# Substitutions in a Minibinder Against D-Aminoacyl-tRNA Deacylase

The target was a bacterial D-aminoacyl-tRNA deacylase.

Target sequence: MKIVVQRSLQSSVTVNNEVVGTIPKGMVLLVCMEKSDTDQSVQKAAEKILNLRIFSDSEGRMNENISKSGGEILAVSQFTLSWPGKKGNRPSFDNSMEPELANNFFEKFCNLLERSIVVKKGIFGENMQVTIGNDGPVTFFLEF

Starting minibinder sequence: GLEVSVEVNPAGTEVRFRARKDGESIEVVTDFPEPGSKEAHLDAASDAATVARTFFEDDDYDFEFEWNDKDRSISVSVS

A model of the two together, with the target as the first chain:
Amino acid sequence: MKIVVQRSLQSSVTVNNEVVGTIPKGMVLLVCMEKSDTDQSVQKAAEKILNLRIFSDSEGRMNENISKSGGEILAVSQFTLSWPGKKGNRPSFDNSMEPELANNFFEKFCNLLERSIVVKKGIFGENMQVTIGNDGPVTFFLEF
Amino acid sequence: GLEVSVEVNPAGTEVRFRARKDGESIEVVTDFPEPGSKEAHLDAASDAATVARTFFEDDDYDFEFEWNDKDRSISVSVS
Repeated sequence: MKIVVQRSLQSSVTVNNEVVGTIPKGMVLLVCMEKSDTDQSVQKAAEKILNLRIFSDSEGRMNENISKSGGEILAVSQFTLSWPGKKGNRPSFDNSMEPELANNFFEKFCNLLERSIVVKKGIFGENMQVTIGNDGPVTFFLEF
Repeated sequence: GLEVSVEVNPAGTEVRFRARKDGESIEVVTDFPEPGSKEAHLDAASDAATVARTFFEDDDYDFEFEWNDKDRSISVSVS
């Protein structure tokens, strides 16, 4: 399972010129389900996302999690993250999970996060325009 | 063991921290609108290390960063 985390100010997802999800601040998650992923890897990833201390404390250091910062999550499925980038310039997505199963695991992942944090989502399988107000900029690439 | 590296790009506008253990990994990329100071680069590396300790669930990792003035690079060791 691969996740790109972008610390976010205002961010949104638009489909067919309509905003389908927006957050005022928090995290944008670009999530890729891989063929090796299980219910256990999804549970582990959700826990680690909620516990990441990427928000500034009173001294300006990354020491607060999303709950303490009062942030929300904008989650988007992104299968192109399965490409390792080590061979040629043309992407290959052989490690990406089959779309129907990937959507089921993505929904499970989002449901686990929703126990603790407001989660907004894109629409699986649609062309999406994602506008990201990266706060930093700082970007995190996670592999589980 | 934990495998770790820190890279500063030639322009001094990006600090890239990587850590890997047991098939799990984190990469933290911090960008600057103009070339960062020594202190800004070391602070970015230190913040990334804090995130890595949380990600690997191990607060006992001790990261040591060393600045090289000659090539404006950071080296890292972990214990």

All structures and changes in binding described here were predicted computationally, and none was measured in the laboratory.

## 1. Val29→Tyr and Thr50→Ile

The Val29→Tyr, Thr50→Ile mutant showed far poorer predicted binding than the starting design, which remained the baseline. Val29, in the binder's third strand, had formed a backbone hydrogen bond with target Thr139, while Thr50, in its first helix, only grazed target Met62. The mutant could not be placed reliably on the target, and the effects of the two substitutions could not be separated.

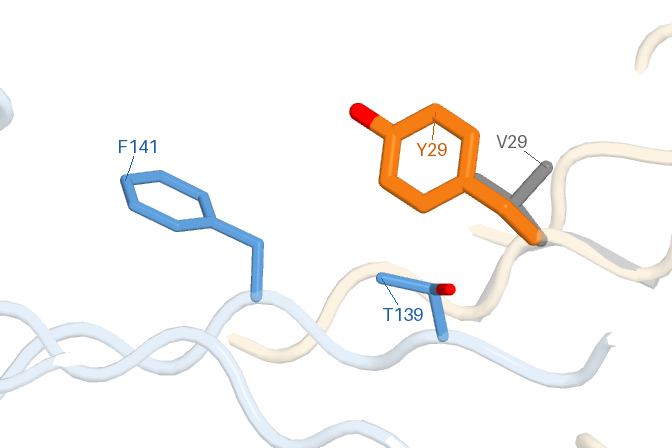
Val29→Tyr beside target Thr139 and Phe141, with the old side chain in gray, the new one in orange and target residues in blue. The close-ups each come from a single predicted structure, whose polar contacts are dashed; some don't hold up in repeat predictions, and the text doesn't count them.

## 2. Glu24→Lys and Ile26→Thr

When the Glu24→Lys, Ile26→Thr mutant was set against the baseline, its predicted binding was greatly inferior. In the third strand, Glu24 had formed salt bridges with target Lys44 and Lys48 and rested on Phe144, while Ile26 lay against target Leu142. No dependable pose emerged. Either charge repulsion or reduced hydrophobic contact could have been responsible.

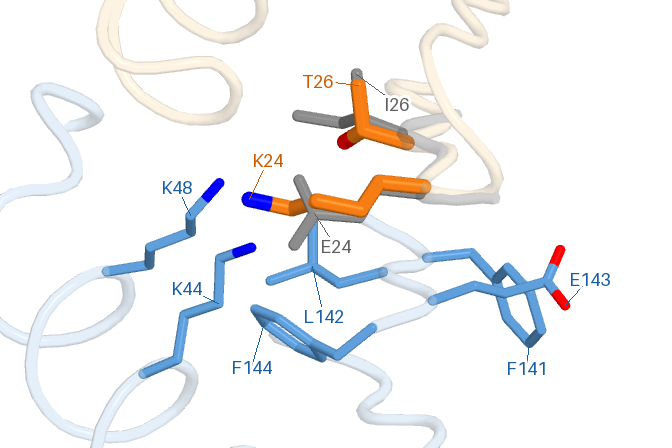
Glu24→Lys and Ile26→Thr, superimposed on the earlier design's pose, near target Lys44, Lys48, Leu142 and Phe144.

## 3. Thr54→Ser and Trp67→Tyr

Combining Thr54→Ser with Trp67→Tyr gave a tighter predicted binder, which became the baseline. In the first helix, Thr54 had rested against target Asn51. Serine instead contacted target Leu52 and Arg53 and hydrogen-bonded to the Arg53 backbone, and binder Asp59 gained a salt bridge with that arginine. Position 67, in the fourth strand, made no persistent target contact in either form. Removing the threonine methyl may have let the helix settle against the target loop, although neither substitution was tested alone.

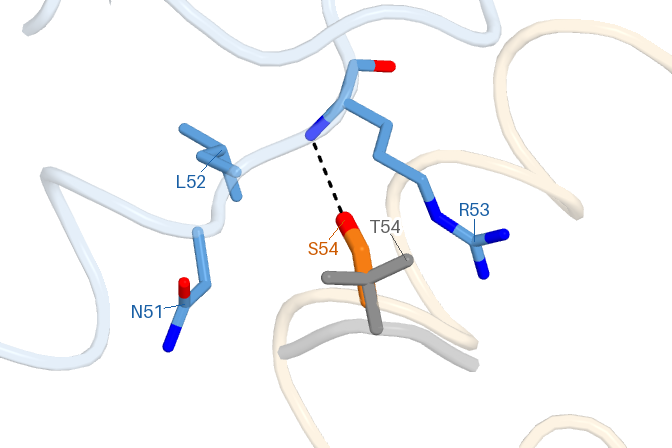
Thr54→Ser beside target Asn51, Leu52 and Arg53.

## 4. Glu27→Val and Asp47→Tyr

The Glu27→Val, Asp47→Tyr mutant showed much poorer predicted binding. Strand position 27 kept its backbone hydrogen bond and packing with target Phe141. In the helix, Asp47 had formed a salt bridge with target Arg61 and a hydrogen bond to the Met62 backbone. Tyrosine exchanged these for hydrogen bonds to target Arg7 and the Ile54 backbone, and lay against Met62 and Phe140. Binder Glu24 and Asp31 also lost packing. The missing charge pair was a plausible cause, though not an isolated one.

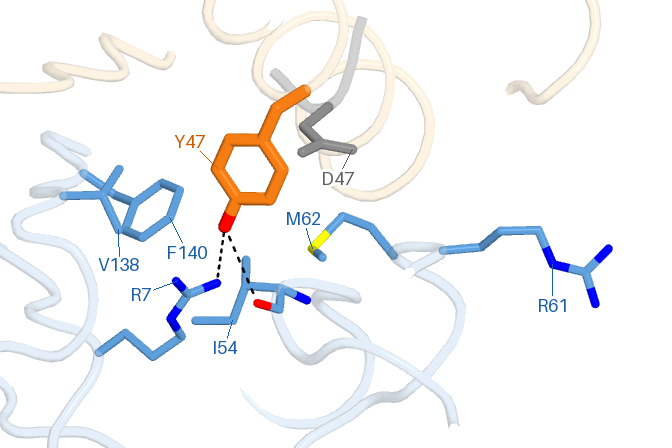
Asp47→Tyr among target Arg7, Ile54, Arg61, Met62 and Phe140.

## 5. Asp43→Ser

Compared with the baseline, the Asp43→Ser mutant was inferior in predicted binding. Asp43, in the first helix, had only brushed target Arg61, and serine made no lasting contact. Even a loosely placed carboxylate may have provided useful attraction to the arginine.

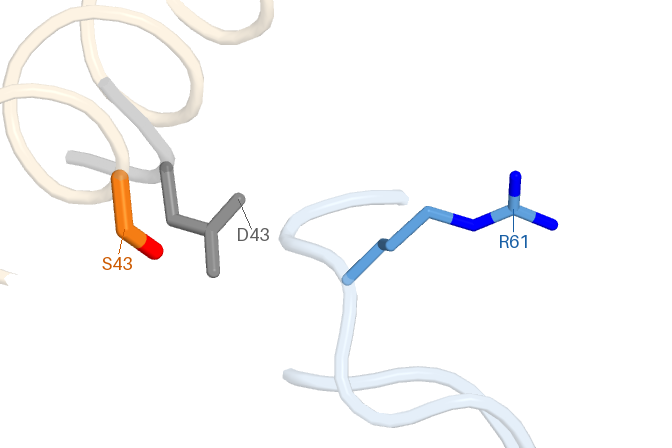
Asp43→Ser near target Arg61.

## 6. Val28→Tyr

Val28→Tyr produced a much looser predicted binder. Val28, in the third strand, had packed against target Phe140. Tyrosine added contact with target Thr139, but binder Val29 lost its backbone hydrogen bond to that residue, and Glu27 and Val29 both lost contact with target Phe141. The ring apparently disturbed the pairing of the binder and target strands, a cost that new packing by binder Glu24 and Ile26 did not offset.

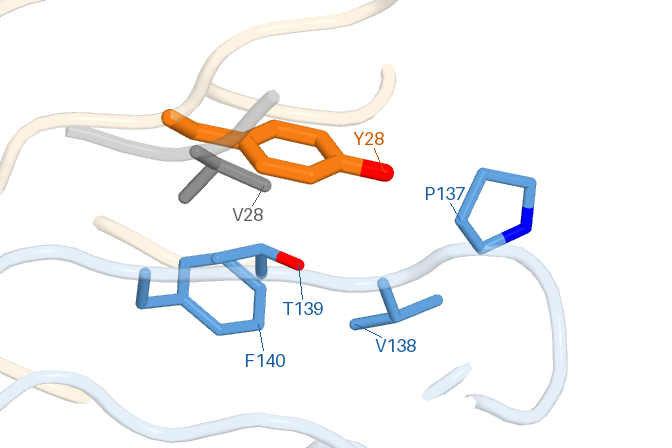
Val28→Tyr beside the target segment from Pro137 to Phe140.

## 7. Ser25→Val

The Ser25→Val mutant showed far poorer predicted binding. Ser25, in the third strand, had hydrogen-bonded to target Glu143 through both backbone and side chain. Valine kept the backbone bond but could only pack against the glutamate. Salt bridges from binder Arg20 to target Glu143 and from binder Glu24 to target Lys48 disappeared, suggesting that a branched, nonpolar side chain unsettled this charged region.

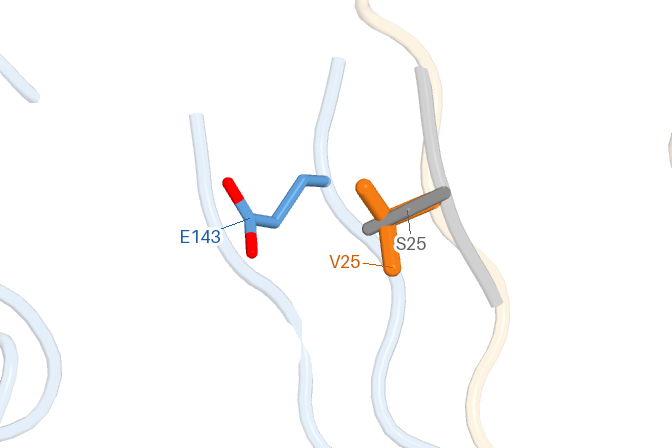
Ser25→Val beside target Glu143.

## 8. Glu24→Asp

Set against the baseline, the Glu24→Asp mutant was greatly inferior in predicted binding. Aspartate retained the salt bridge with target Lys44 and the contact with Phe144, but no longer reached Lys48. Farther along the strand, binder Asp31 lost its backbone hydrogen bond and packing with target Pro137. Since the charge was conserved, the extra methylene of glutamate appeared to matter.

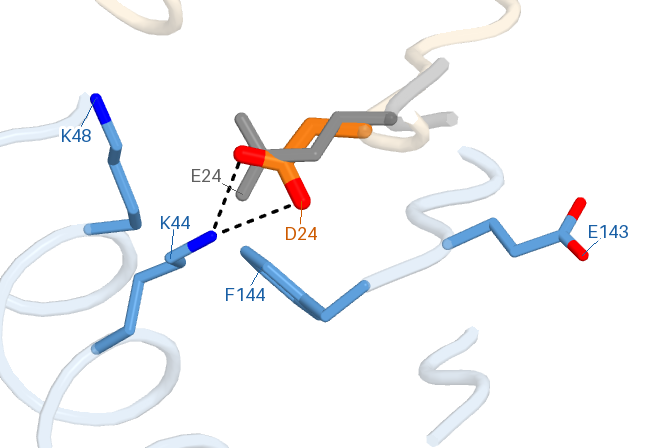
Glu24→Asp near target Lys44, Lys48 and Phe144.

## 9. Val51→Tyr and Phe55→Gln

Together, Val51→Tyr and Phe55→Gln yielded a far looser predicted binder. These helix residues had covered a largely hydrophobic target surface, with Val51 against Leu52, Ile54, Met62 and Phe140, and Phe55 against Lys48, Leu52, Leu142 and Phe144. The mutant had no reliable pose. Crowding by tyrosine, the polarity of glutamine, or both might have explained the loss.

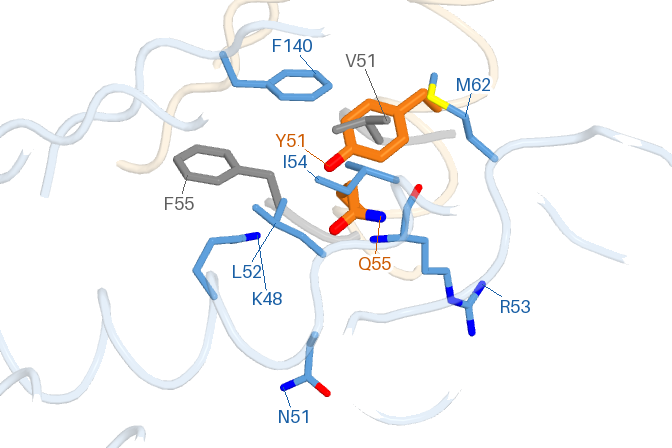
Val51→Tyr and Phe55→Gln near target Lys48, Leu52, Ile54, Met62 and Phe140.

## 10. Ser25→Ile

The Ser25→Ile mutant showed much poorer predicted binding. Like valine, isoleucine preserved the backbone bond to target Glu143 but replaced the side-chain hydrogen bond with packing. Binder Arg20 again lost its salt bridge to Glu143, and binder Val29 lost contact with target Phe141. The repetition strengthened the inference that branched hydrophobic residues fitted poorly beside this carboxylate.

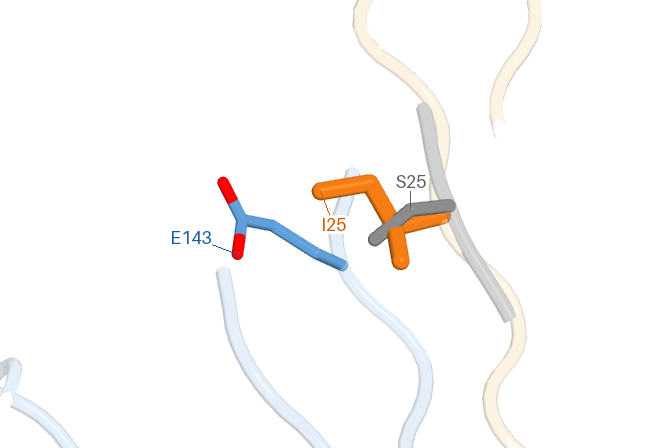
Ser25→Ile beside target Glu143.

## 11. Phe55→Glu

Relative to the baseline, predicted binding of the Phe55→Glu mutant was far inferior. Besides a hydrogen bond from its backbone to target Lys48, Phe55 had supplied an aromatic ring against target Leu52, Leu142 and Phe144. With glutamate, no trustworthy pose was obtained. Any attraction to Lys48 was presumably outweighed by losing the ring and placing a charge on a nonpolar surface.

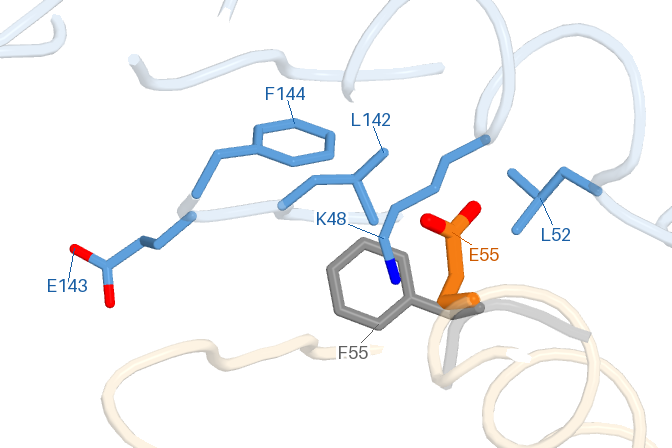
Phe55→Glu, superimposed on the earlier design's pose, near target Lys48, Leu52, Leu142 and Phe144.

## 12. Val28→Phe and Glu57→Tyr

Pairing Val28→Phe with Glu57→Tyr gave a much looser predicted binder. Phenylalanine extended beyond target Phe140 to Met62 and Val138. In a binder loop, Tyr57 exchanged a salt bridge with target Lys48 for packing and hydrogen bonds to the backbone around target Glu47 and Lys48. Binder Glu27 and Val29 lost contact with target Phe141, and binder Asp31 lost its backbone bond to target Pro137. This resembled the strand disruption with Val28→Tyr, although the lost salt bridge may also have contributed.

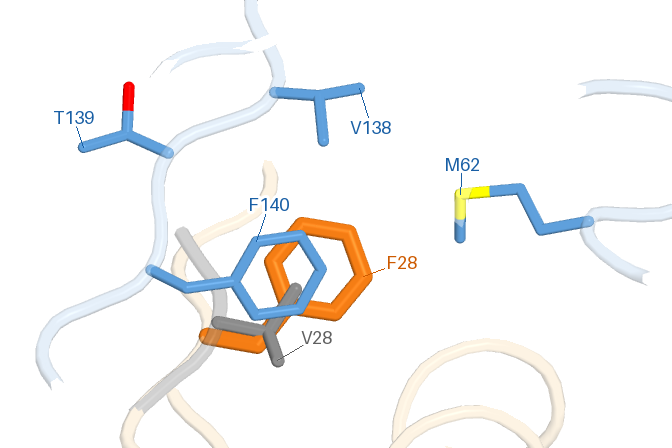
Val28→Phe among target Met62, Val138, Thr139 and Phe140.

## 13. Val51→Tyr

Alone, Val51→Tyr showed far poorer predicted binding. Tyrosine still contacted target Ile54, Met62 and Phe140 and added a hydrogen bond to Arg7, but lost Leu52. Binder Glu24 gave up its interactions with target Lys48 and Phe144, and binder Glu27 its packing with target Phe141. The ring was probably too large for this site, and could by itself have accounted for much of the loss in mutant 9.

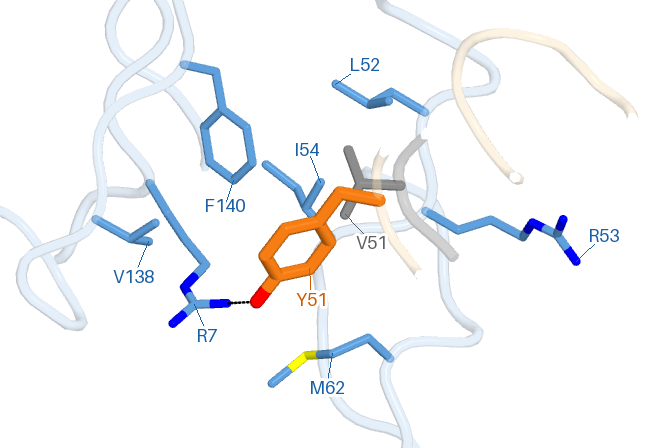
Val51→Tyr among target Arg7, Leu52, Ile54, Met62 and Phe140.

## 14. Asp47→Glu

Against the baseline, the Asp47→Glu mutant proved greatly inferior in predicted binding. Glutamate kept the hydrogen bond to the backbone of target Met62 but lost the packing there and the salt bridge with Arg61. Binder Glu24 also lost contact with target Lys48 and Phe144. Taken with mutant 4, this suggested that the site required the short reach of aspartate as well as its charge.

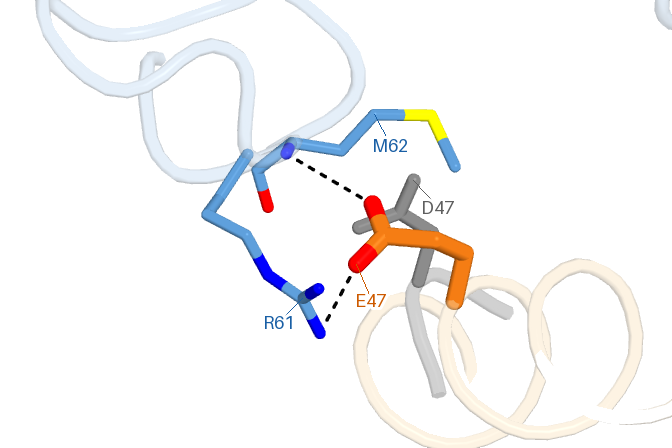
Asp47→Glu beside target Arg61 and Met62.

## 15. Val51→Ala

Val51→Ala produced a tighter predicted binder and was carried forward into a new baseline. Alanine retained contact with target Phe140 while giving up Leu52, Ile54 and Met62. Binder Phe55 lost contact with target Leu52, and binder Glu57 gained packing against target Lys48. The contacts alone did not explain the improvement, but valine may have been somewhat too bulky for the helix to sit comfortably.

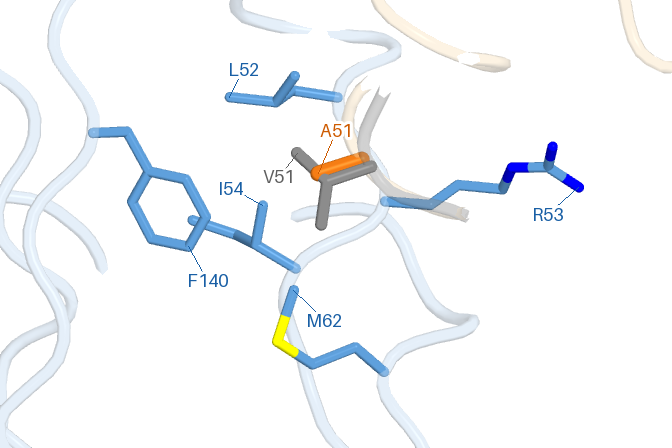
Val51→Ala near target Leu52, Ile54, Met62 and Phe140.

## 16. Glu24→Asn and Asp59→Asn

The Glu24→Asn, Asp59→Asn mutant showed poorer predicted binding than the new baseline. Asn24 kept contact with target Phe144 but offered only a hydrogen bond to Lys44 in place of the lysine salt bridges. In the binder loop, Asn59 scarcely reached target Arg53, with which aspartate had paired. Binder Ser46 gained a hydrogen bond to target Arg61, but this apparently did not compensate. Neutralizing either carboxylate could have caused the decline.

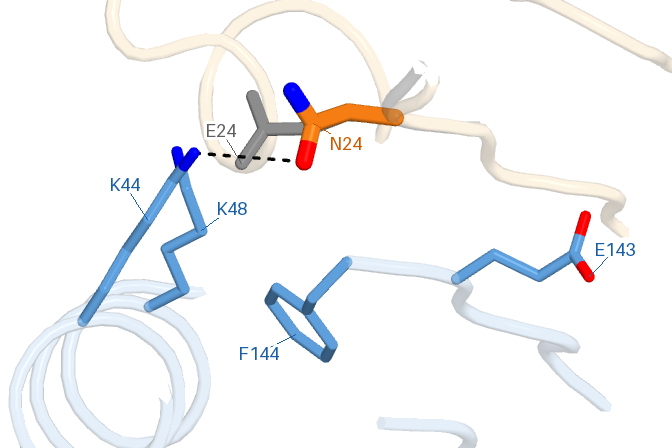
Glu24→Asn near target Lys44, Lys48 and Phe144.

## 17. Thr50→Asn and Asp58→Asn

When the Thr50→Asn, Asp58→Asn mutant was compared with the baseline, predicted binding was essentially indistinguishable, and the baseline was retained. Helix residue Thr50 had rested against target Arg53, whereas asparagine hydrogen-bonded to target Asn63 and the Met62 backbone. Loop position 58 had no stable target contact in either form. The new bonds may have been balanced by lost packing of binder Ala51 on target Phe140 and binder Glu57 on target Lys48.

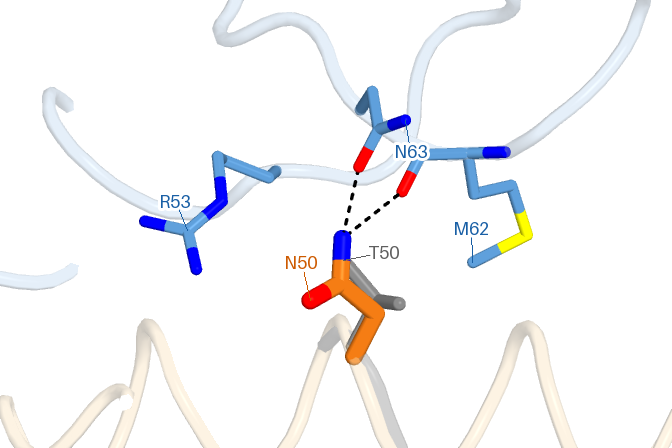
Thr50→Asn near target Arg53, Met62 and Asn63.

## 18. Ala51→Gly

Ala51→Gly gave a looser predicted binder and was not retained. Glycine lost the contact with target Phe140 and only skimmed Leu52 and Arg53, while binder Glu57 lost its packing against target Lys48. A methyl group seemed to suit the available space best, and glycine may also have made the helix less stable.

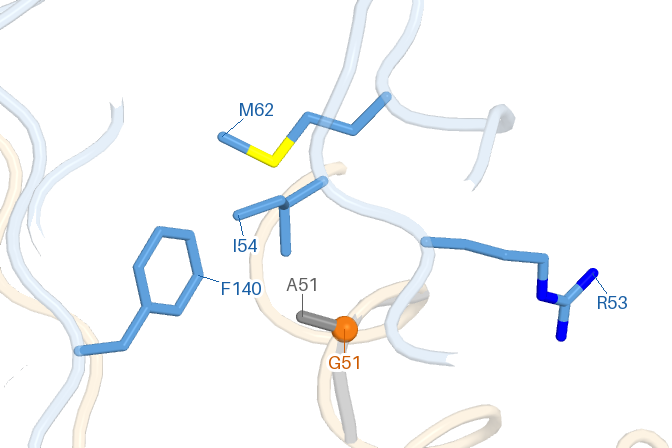
Ala51→Gly near target Arg53, Ile54, Met62 and Phe140.

## The Final Design and the Target's Preferences

The best design was mutant 15, which carried Val51→Ala, Thr54→Ser and Trp67→Tyr. Its interface was modelled with confidence, and its predicted binding was far better than that of the starting design.

Final sequence: GLEVSVEVNPAGTEVRFRARKDGESIEVVTDFPEPGSKEAHLDAASDAATAARSFFEDDDYDFEFEYNDKDRSISVSVS

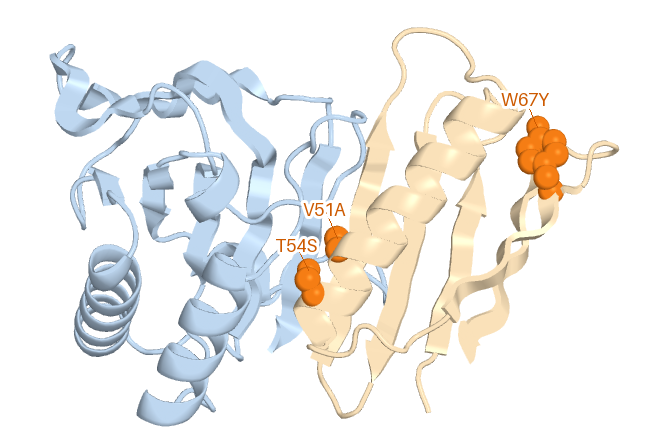
The final complex, with the target in pale blue, the binder in pale orange and the side chains that differ from the start as orange spheres.

The predictions favored an interface built on backbone pairing between binder residues 25, 27, 29 and 31 and target Glu143, Phe141, Thr139 and Pro137. Along this strand, they preferred a small, polar serine at position 25 to branched hydrophobic residues, and a compact valine at 28 to aromatic rings. In the helix, they favored alanine at 51 against target Phe140 and phenylalanine at 55 against target Leu142 and Phe144. Serine at 54 suited the target loop around Arg53, although its benefit was seen only together with Tyr67.

Around this core, the predictions favored acidic binder residues facing basic target residues: Glu24 with Lys44 and Lys48, Asp43 and Asp47 with Arg61, and, less certainly, Glu57 with Lys48 and Asp59 with Arg53. Length mattered, with glutamate preferred at 24 and aspartate at 47. The changes to avoid were removing these charges, placing a charge at 55, and adding bulk at 28 or 51, where new local contacts came at the expense of interactions along the binder strand.